The surface this nanobody covers is mostly helical, with polar side chains lying alongside a stretch of aliphatic and aromatic ones. It belongs to a tetratricopeptide repeat protein from Bacteroidales, and the sequence shown may be a single domain.

Target sequence: MELISNMLNTDFQEKDKLYYMRGNLYSKKSDWHKAMNDYQKAIDLNAESPAVGARKVLLDILNFYNKDMYNQ

Starting binder sequence: QVQLQESGGGLVQAGGSLRLSCAASGSTSNIIYTGWYRQAPGKEREQVAGILNDGRTGYADSVKGRFTISRDNDTVYLQMNSLKPEDTAVYYCAAYTIPVGPYEPWPEYWGQGTQVTVSS

This is the structural model for those sequences.
Amino acid sequence: MELISNMLNTDFQEKDKLYYMRGNLYSKKSDWHKAMNDYQKAIDLNAESPAVGARKVLLDILNFYNKDMYNQ
Amino acid sequence: QVQLQESGGGLVQAGGSLRLSCAASGSTSNIIYTGWYRQAPGKEREQVAGILNDGRTGYADSVKGRFTISRDNDTVYLQMNSLKPEDTAVYYCAAYTIPVGPYEPWPEYWGQGTQVTVSS
């Protein structure tokens, strides 16, 4: 977690991949808000990111259980 | 990699109960969601119930109050009470994991299915 966040504060190329990786770590920790934010950042940088699929799957799962929590 | 094995299906009279089990093996610490799905002949597969890695559960409206999903370690259960003939289907266990590789899409894993038949 901290290594990825530190690299994001540098001139690192391919930050979309770092945001996707951090999103996946947040998902493993059940930090759904931070996961979704990082997936969106990855998508904003690269529309072809696998974060597109990950965000969609996670949204579908979370909206099935508590749609008001993740309508933002 | 994750492997899922369902058990507990069978034939039961309407009003009866069954308990399905989904045993996970492999890289199970990466599972973020395990769900039960069902498919009746000629119909699309539908989500029945699911459990997140933080323990939150959800149910399709058609099974709320009758079905209960739970987890004990790497085994997810579906307790099905007050069964109806319309619950007849092949029931599948599925899981989403975060990928092992740093740039892969989320893999999904499916069991082979277990038949549930509810007679009137």

All structures and binding effects here are computed, and none is measured. Numbering runs sequentially along each chain, without an antibody scheme.

At the start, the binder's CDR1 loop reaches target Lys28, Ile61 and Tyr65. CDR2 spans target Ser27 to Trp32 and meets Tyr65, while CDR3 lies along target Lys17 to Lys28 and extends to Val57. Each round makes substitutions in the baseline, meaning the best binder so far.

## Round 1: positions 52 and 59

What do Leu52 to Ala and Tyr59 to His do to binding strength? It is predicted to stay about the same, so the baseline stands.

Leu52 rests against target Trp32, Ile61 and Tyr65, and the shorter alanine loses Tyr65. His59, like the tyrosine, only grazes the target. Binder Trp106 also loses target Tyr39, but the remaining contacts apparently suffice.

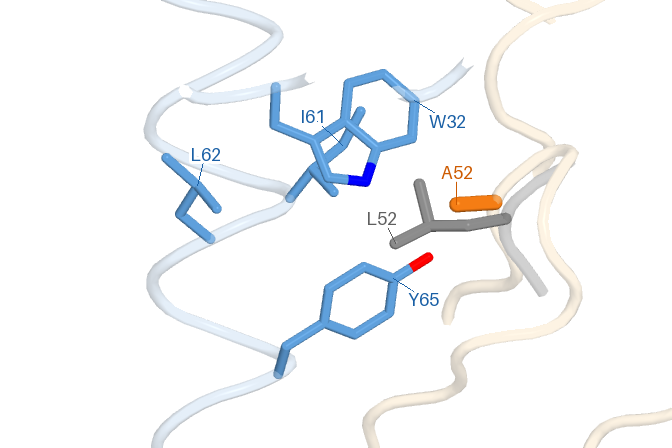
Leu52 to Ala, with the old side chain in gray, the new one in orange, and target Trp32, Ile61, Leu62 and Tyr65 in blue. In every panel, a dashed line is a polar contact in that particular model; only those that persist from model to model count as bonds in the text.

## Round 2: position 56

Does Arg56 to Gln damage the interface? No, binding is expected to hold, and the baseline is unchanged.

Arginine lies against target Met69, whereas glutamine just brushes target Trp32. Neither the positive charge nor the methionine contact seems essential.

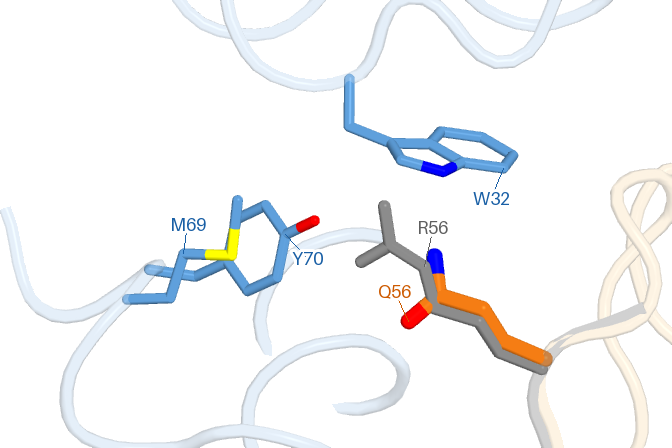
Arg56 to Gln, with target Trp32, Met69 and Tyr70.

## Round 3: position 59

Is the binder improved by Tyr59 to Asn? It appears not; predicted binding hardly changes, and tyrosine stays.

Tyr59 skims target Phe64 and Tyr65. Asn59 hydrogen-bonds to target Asp68 through its backbone, with no evident benefit. As with histidine, the side chain seems to matter little.

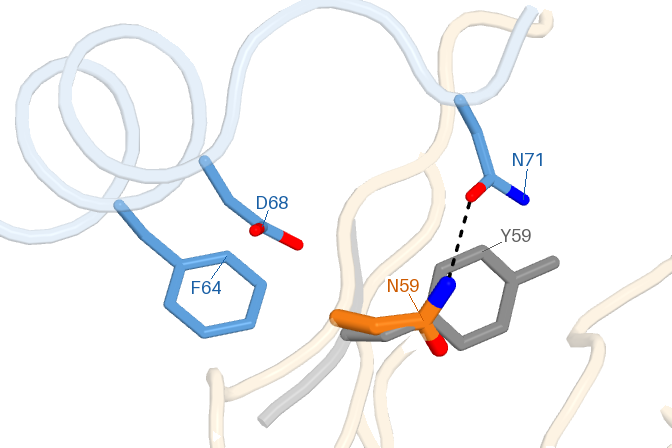
Tyr59 to Asn, with target Phe64, Asp68 and Asn71.

## Round 4: positions 54 and 106

How do Asp54 to Met and Trp106 to Gly affect binding strength? It falls sharply in the prediction, and both are discarded.

In the baseline, Asp54 sits against target Ser30 and hydrogen-bonds to Trp32. Binder Trp106 nestles among target Ser27, Tyr39, Ala54, Val57 and Leu58 and hydrogen-bonds to Asn24. The variant cannot be placed reliably, so its contacts are unknown. Removing the large ring plausibly leaves a cavity, though either substitution could contribute.

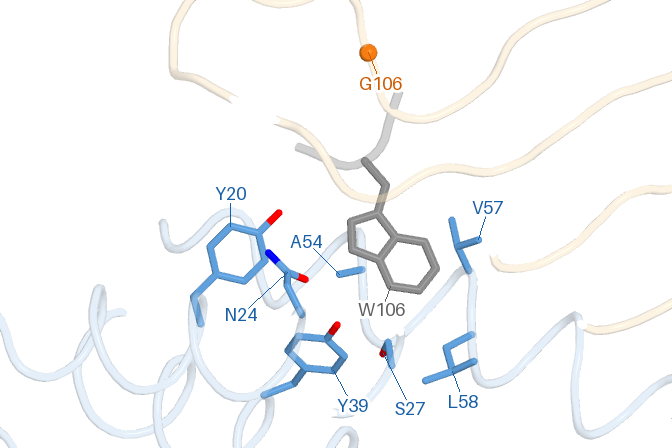
Trp106 to Gly, laid onto the earlier design's pose, with target Asn24, Ser27, Tyr39, Ala54, Val57 and Leu58.

## Round 5: position 58

Does Gly58 to Ser harm the interface? No, it is predicted to benefit binding, and Ser58 enters the baseline.

Glycine has no side chain and scarcely reaches target Phe64 and Tyr65. Serine settles against both rings, suggesting that there is room for a small side chain here.

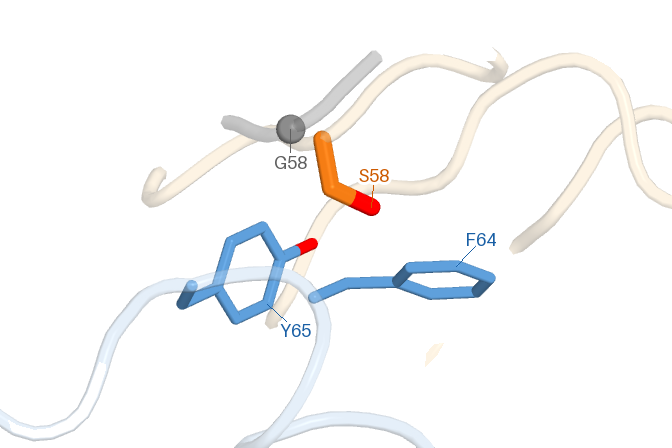
Gly58 to Ser, with target Phe64 and Tyr65.

## Round 6: positions 57 and 104

Do Thr57 to Ser and Glu104 to Ala make a better binder? It appears not; modelled binding worsens, and neither is kept.

Position 57 retains its faint contact with target Tyr65, and position 104 still bonds through its backbone to target Tyr20. The pair removes a branched side chain and a negative charge, but the contacts do not explain the decline.

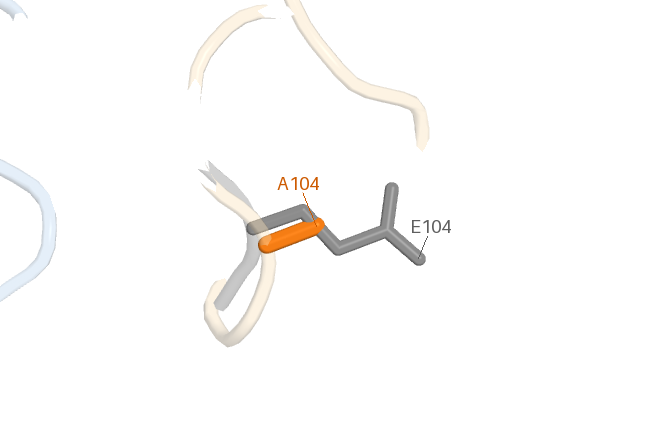
Glu104 to Ala, with no target residue close enough to be drawn.

## Round 7: position 53

What is the impact of Asn53 to Tyr? Computed binding strength decreases, so asparagine stays.

Asn53 hydrogen-bonds to target Ser30 and the backbone of target Ser27 and Lys28, while leaning on Trp32. Tyrosine keeps only a glancing contact with Ser30, and binder Ile98 loses target Lys28. The compact amide probably fits this polar helix end in a way that a bulky ring cannot.

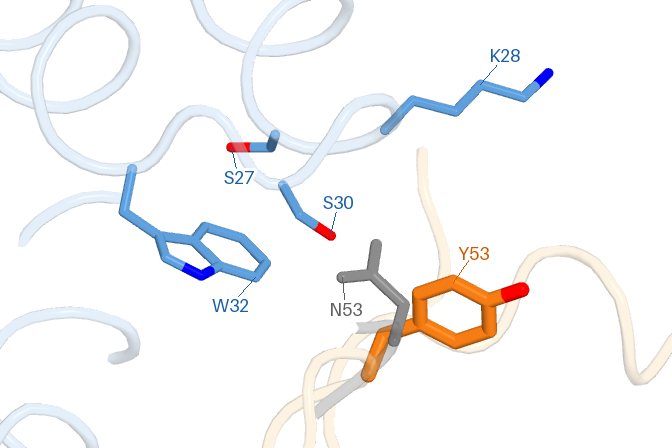
Asn53 to Tyr, with target Ser27, Lys28, Ser30 and Trp32.

## Round 8: positions 30 and 33

Do Asn30 to Leu and Tyr33 to Phe weaken the interface? No, binding is predicted to hold, and the baseline remains.

Leucine cannot make Asn30's hydrogen bond to target Lys28, while phenylalanine meets target Ile61 as tyrosine does. Binder Trp106 loses target Leu58. Neither the amide at 30 nor the hydroxyl at 33 seems necessary.

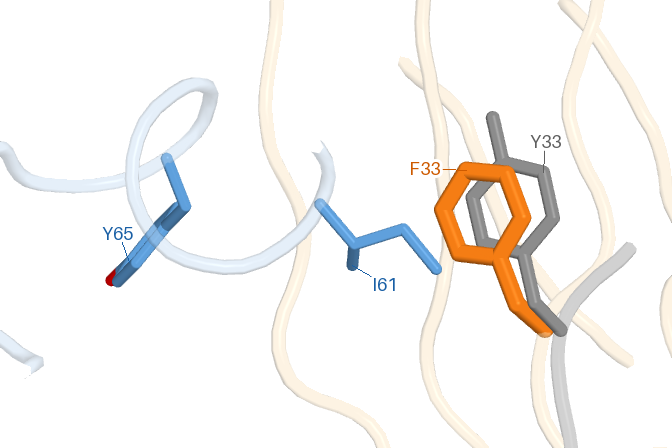
Tyr33 to Phe, with target Ile61 and Tyr65.

## Round 9: position 33

Is the binder improved by Tyr33 to Lys? Apparently not; expected binding is much the same, and tyrosine is retained.

Lysine preserves the contact with target Ile61, presumably through the hydrocarbon part of its side chain. An aromatic ring therefore looks optional here.

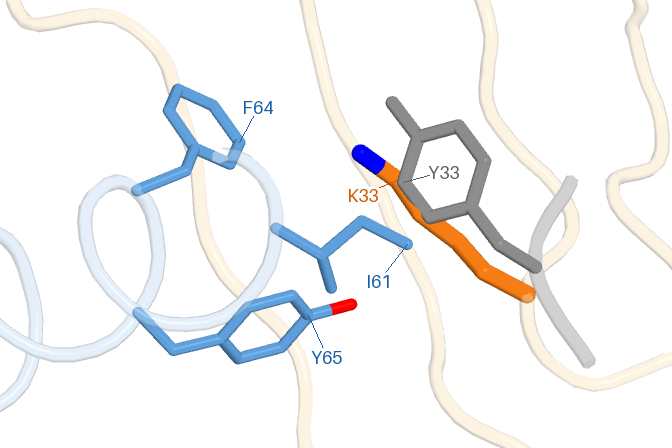
Tyr33 to Lys, with target Ile61, Phe64 and Tyr65.

## Round 10: positions 53 and 56

How does binding respond to Asn53 to Pro and Arg56 to Lys? Its predicted strength decreases, and the pair is dropped.

Proline still meets target Trp32 but loses the hydrogen bonds to Ser27, Lys28 and Ser30. Binder Lys56 lies against target Tyr65, which arginine only skims in this baseline. Binder Ile32 and Leu52 lose target Ser27 and Ile61, respectively. Given round 7, the missing hydrogen bonds are the likeliest cause, although proline is not tested alone.

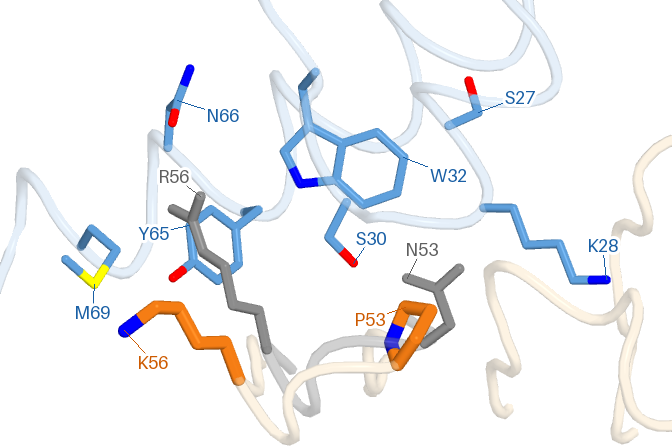
Asn53 to Pro and Arg56 to Lys, with target Ser27, Lys28, Ser30, Trp32, Tyr65 and Met69.

## Round 11: positions 98 and 99

Do Ile98 to Val and Pro99 to Gly damage the interface? No, binding is expected to benefit, and both join Ser58 in the baseline.

Valine keeps isoleucine's contacts with target Asn24 and Lys28, while glycine largely gives up proline's contact with target Tyr20. Elsewhere, binder Tyr96 gains target Ile61 and binder Pro102 gains target Lys17, though binder Leu52 loses Ile61. A slimmer, more flexible CDR3 may settle better, but the credit belongs to the pair.

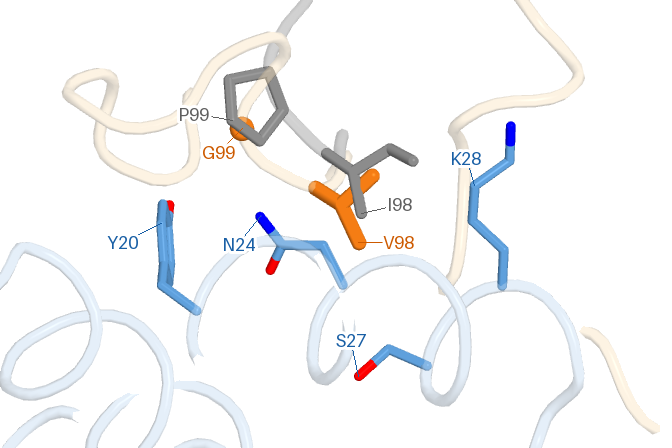
Ile98 to Val and Pro99 to Gly, with target Tyr20, Asn24, Ser27 and Lys28.

## Round 12: position 34

Does Thr34 to Val improve the binder? It appears not; computed binding stays level, and threonine remains.

Neither residue makes lasting contact with the target. Valine replaces a hydroxyl with a methyl while keeping the branched shape, which the binder seems to tolerate.

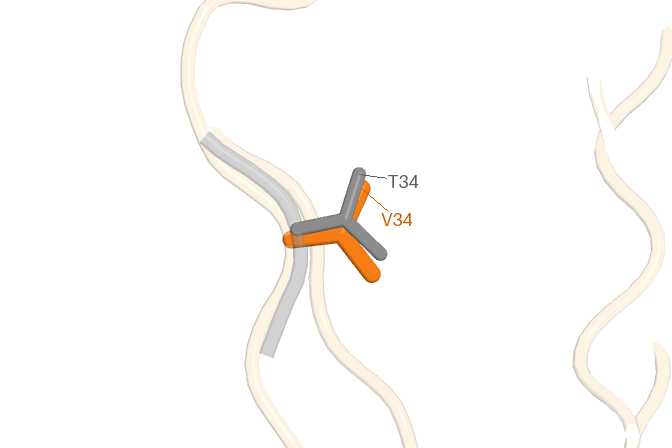
Thr34 to Val, with no target residue near enough to be drawn.

## Round 13: positions 58 and 103

What effect do Ser58 to Phe and Tyr103 to Phe have? Modelled binding strength decreases, so neither is adopted.

In this baseline, Ser58 touches target Phe64 and Tyr65 and hydrogen-bonds to Asp68 and the Phe64 backbone. Phenylalanine forfeits those bonds while reaching target Ile61. Either ring at 103 rests on target Lys17.

Binder Leu52 regains Ile61, and binder Lys64 forms a salt bridge with Asp68. However, target Tyr65 loses its contact with binder Tyr33 and its bonds to the backbone of binder Gly50 and Ile51. Crowding at 58 may be responsible, though the pair leaves this uncertain.

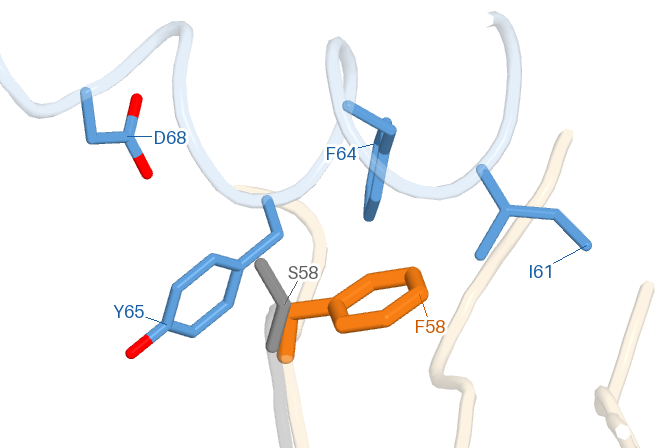
Ser58 to Phe, with target Ile61, Phe64, Tyr65 and Asp68.

## Round 14: position 58

Does Ser58 to Gly hurt the interface? No, predicted binding holds, and the baseline keeps serine.

Glycine loses serine's hydrogen bonds and only brushes target Phe64, Tyr65 and Asp68, while binder Leu52 recovers target Ile61, perhaps compensating. This reverses round 5 without a matching loss, so serine's advantage seems to depend on the surrounding sequence.

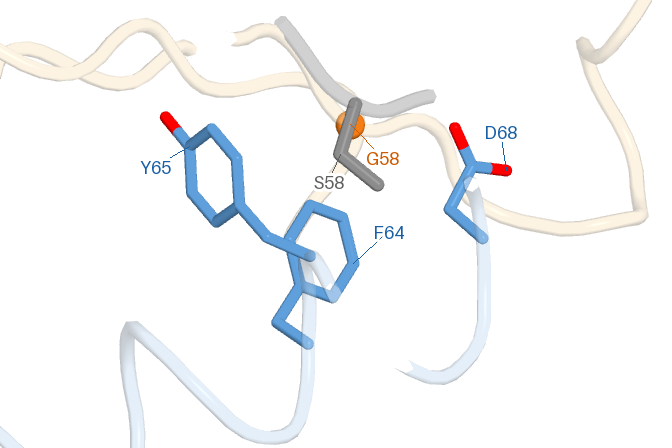
Ser58 to Gly, with target Phe64, Tyr65 and Asp68.

## Round 15: positions 105 and 106

Is the binder better with Pro105 to Met and Trp106 to Gln? It appears not; predicted binding worsens greatly, and both are rejected.

Position 105 remains at the fringe of target Tyr20 and Pro50. Binder Gln106 hydrogen-bonds to target Asn24 and Tyr39 and touches Ala54, but loses tryptophan's contacts with Ser27, Val57 and Leu58. Binder Val98 also loses target Lys28, while binder Leu52 and Arg56 gain backbone bonds to target Tyr65. Hydrogen bonds apparently cannot replace the broad ring, although methionine may share the blame.

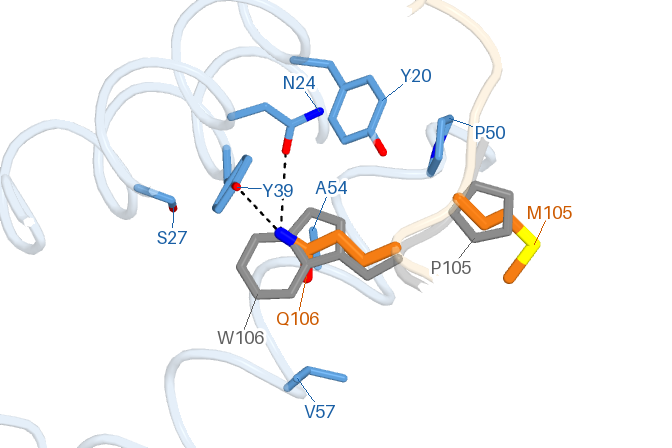
Trp106 to Gln and Pro105 to Met, with target Tyr20, Asn24, Tyr39, Pro50, Ala54 and Val57.

## Round 16: position 59

How does Tyr59 to Ile affect binding strength? It is essentially unaffected in the prediction, and the baseline stands.

Both side chains graze target Phe64. Binder Leu52 and Arg56 gain backbone bonds to target Tyr65 without apparent benefit. Along with histidine and asparagine, isoleucine suggests that 59 is a permissive position.

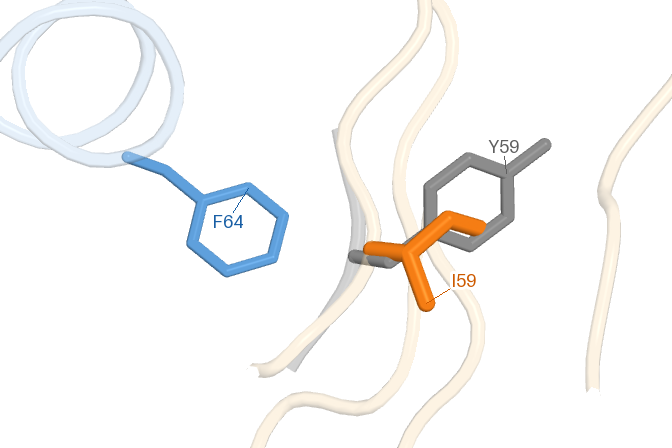
Tyr59 to Ile, with target Phe64.

## Round 17: positions 32 and 106

Do Ile32 to Glu and Trp106 to Phe damage the interface? Yes, binding is predicted to suffer badly, and neither is carried forward.

Ile32 rests on target Ser27, whereas glutamate merely skims target Trp32. Binder Phe106 loses tryptophan's close contacts and its bond to target Asn24, only grazing Tyr20 and Pro50. The binder shifts, and its Asn53 loses target Trp32 and the backbone of Ser27 and Lys28. A smaller ring may be too little to anchor CDR3, but the new charge at 32 could also drive the shift.

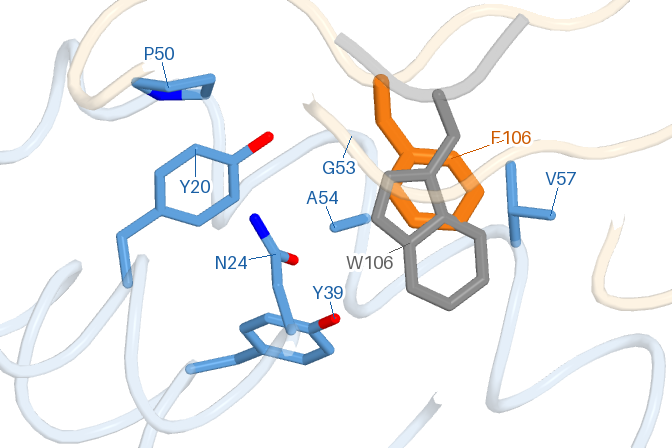
Trp106 to Phe, with target Tyr20, Asn24, Tyr39, Pro50, Ala54 and Val57.

## Round 18: positions 51 and 98

Is the binder improved by Ile51 to Met and Val98 to Trp? It appears not; computed binding is far worse, so the baseline stays.

Ile51 bonds through its backbone to target Tyr65, and binder Val98 fits against target Asn24 and Lys28. No trustworthy arrangement emerges for the variant. Tryptophan may be too large for a space that accepts valine and isoleucine, but an effect of methionine cannot be excluded.

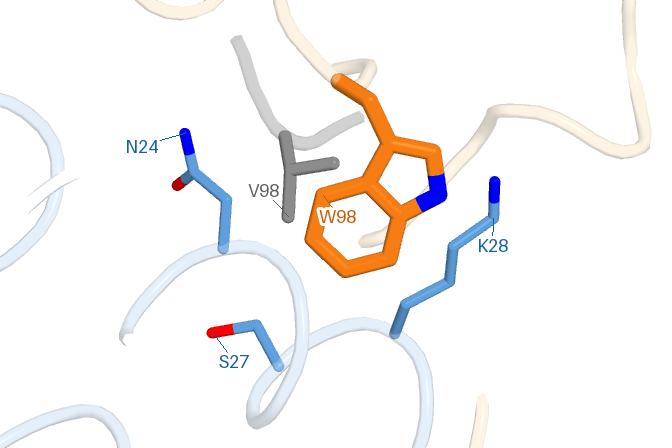
Val98 to Trp, with target Asn24, Ser27 and Lys28.

## Round 19: positions 52 and 103

What is the impact of Leu52 to Phe and Tyr103 to Ala? Predicted binding strength increases, and both enter the baseline.

Leucine meets target Trp32 and Tyr65, and phenylalanine adds Ile61 and Leu62. Ala103 retains only a light touch on target Lys17. Binder Ser58 settles against target Asp68, while binder Tyr33, Gly50 and Ile51 lose their contacts with target Tyr65. Fuller coverage of this hydrophobic patch plausibly outweighs the losses, though neither substitution is tested alone.

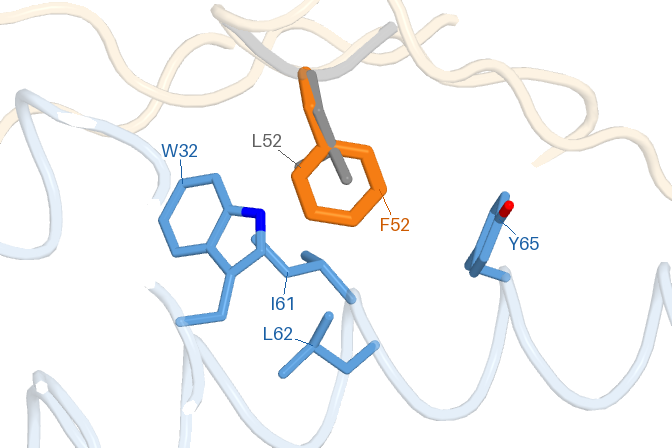
Leu52 to Phe, with target Trp32, Ile61, Leu62 and Tyr65.

## The resulting design

The best design overall carries Leu52 to Phe, Gly58 to Ser, Ile98 to Val, Pro99 to Gly and Tyr103 to Ala. Its predicted binding is far better than the starting binder's, with moderate confidence in the modelled interface.

Final binder sequence: QVQLQESGGGLVQAGGSLRLSCAASGSTSNIIYTGWYRQAPGKEREQVAGIFNDGRTSYADSVKGRFTISRDNDTVYLQMNSLKPEDTAVYYCAAYTVGVGPAEPWPEYWGQGTQVTVSS

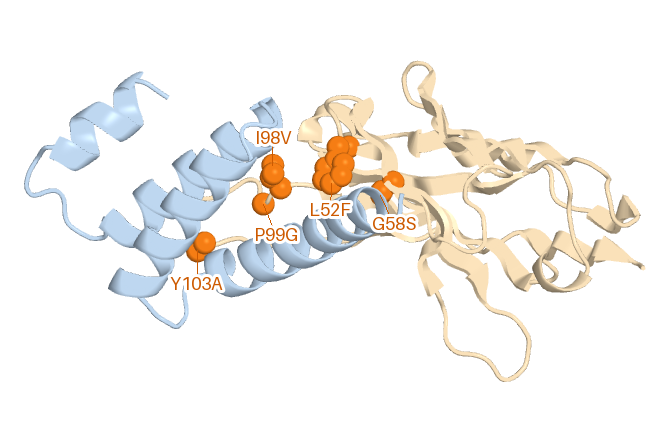
The whole final complex, with the target in pale blue, the binder in pale orange and the side chains that differ from the start as orange spheres.

## What this target wants

The predictions favor tryptophan at binder position 106, lying among target Tyr39, Ala54 and Val57 and bonding to Asn24. They also favor asparagine at 53, bonding to target Ser27, Lys28 and Ser30. Every variant replacing either fares worse, though only Asn53 is changed alone.

Around these apparent anchors, they favor phenylalanine at 52 over target Trp32, Ile61, Leu62 and Tyr65, paired with alanine at 103. A small residue, serine or glycine, suits position 58 beside target Phe64, and valine at 98 with glycine at 99 suits the surface near target Asn24. Binder positions 30, 33, 34, 56 and 59 appear more forgiving.

The predictions argue against shrinking Trp106, removing the amide at 53, or pairing serine at 57 with alanine at 104. On the evidence of paired substitutions, large rings at 58 or 98 are also best avoided.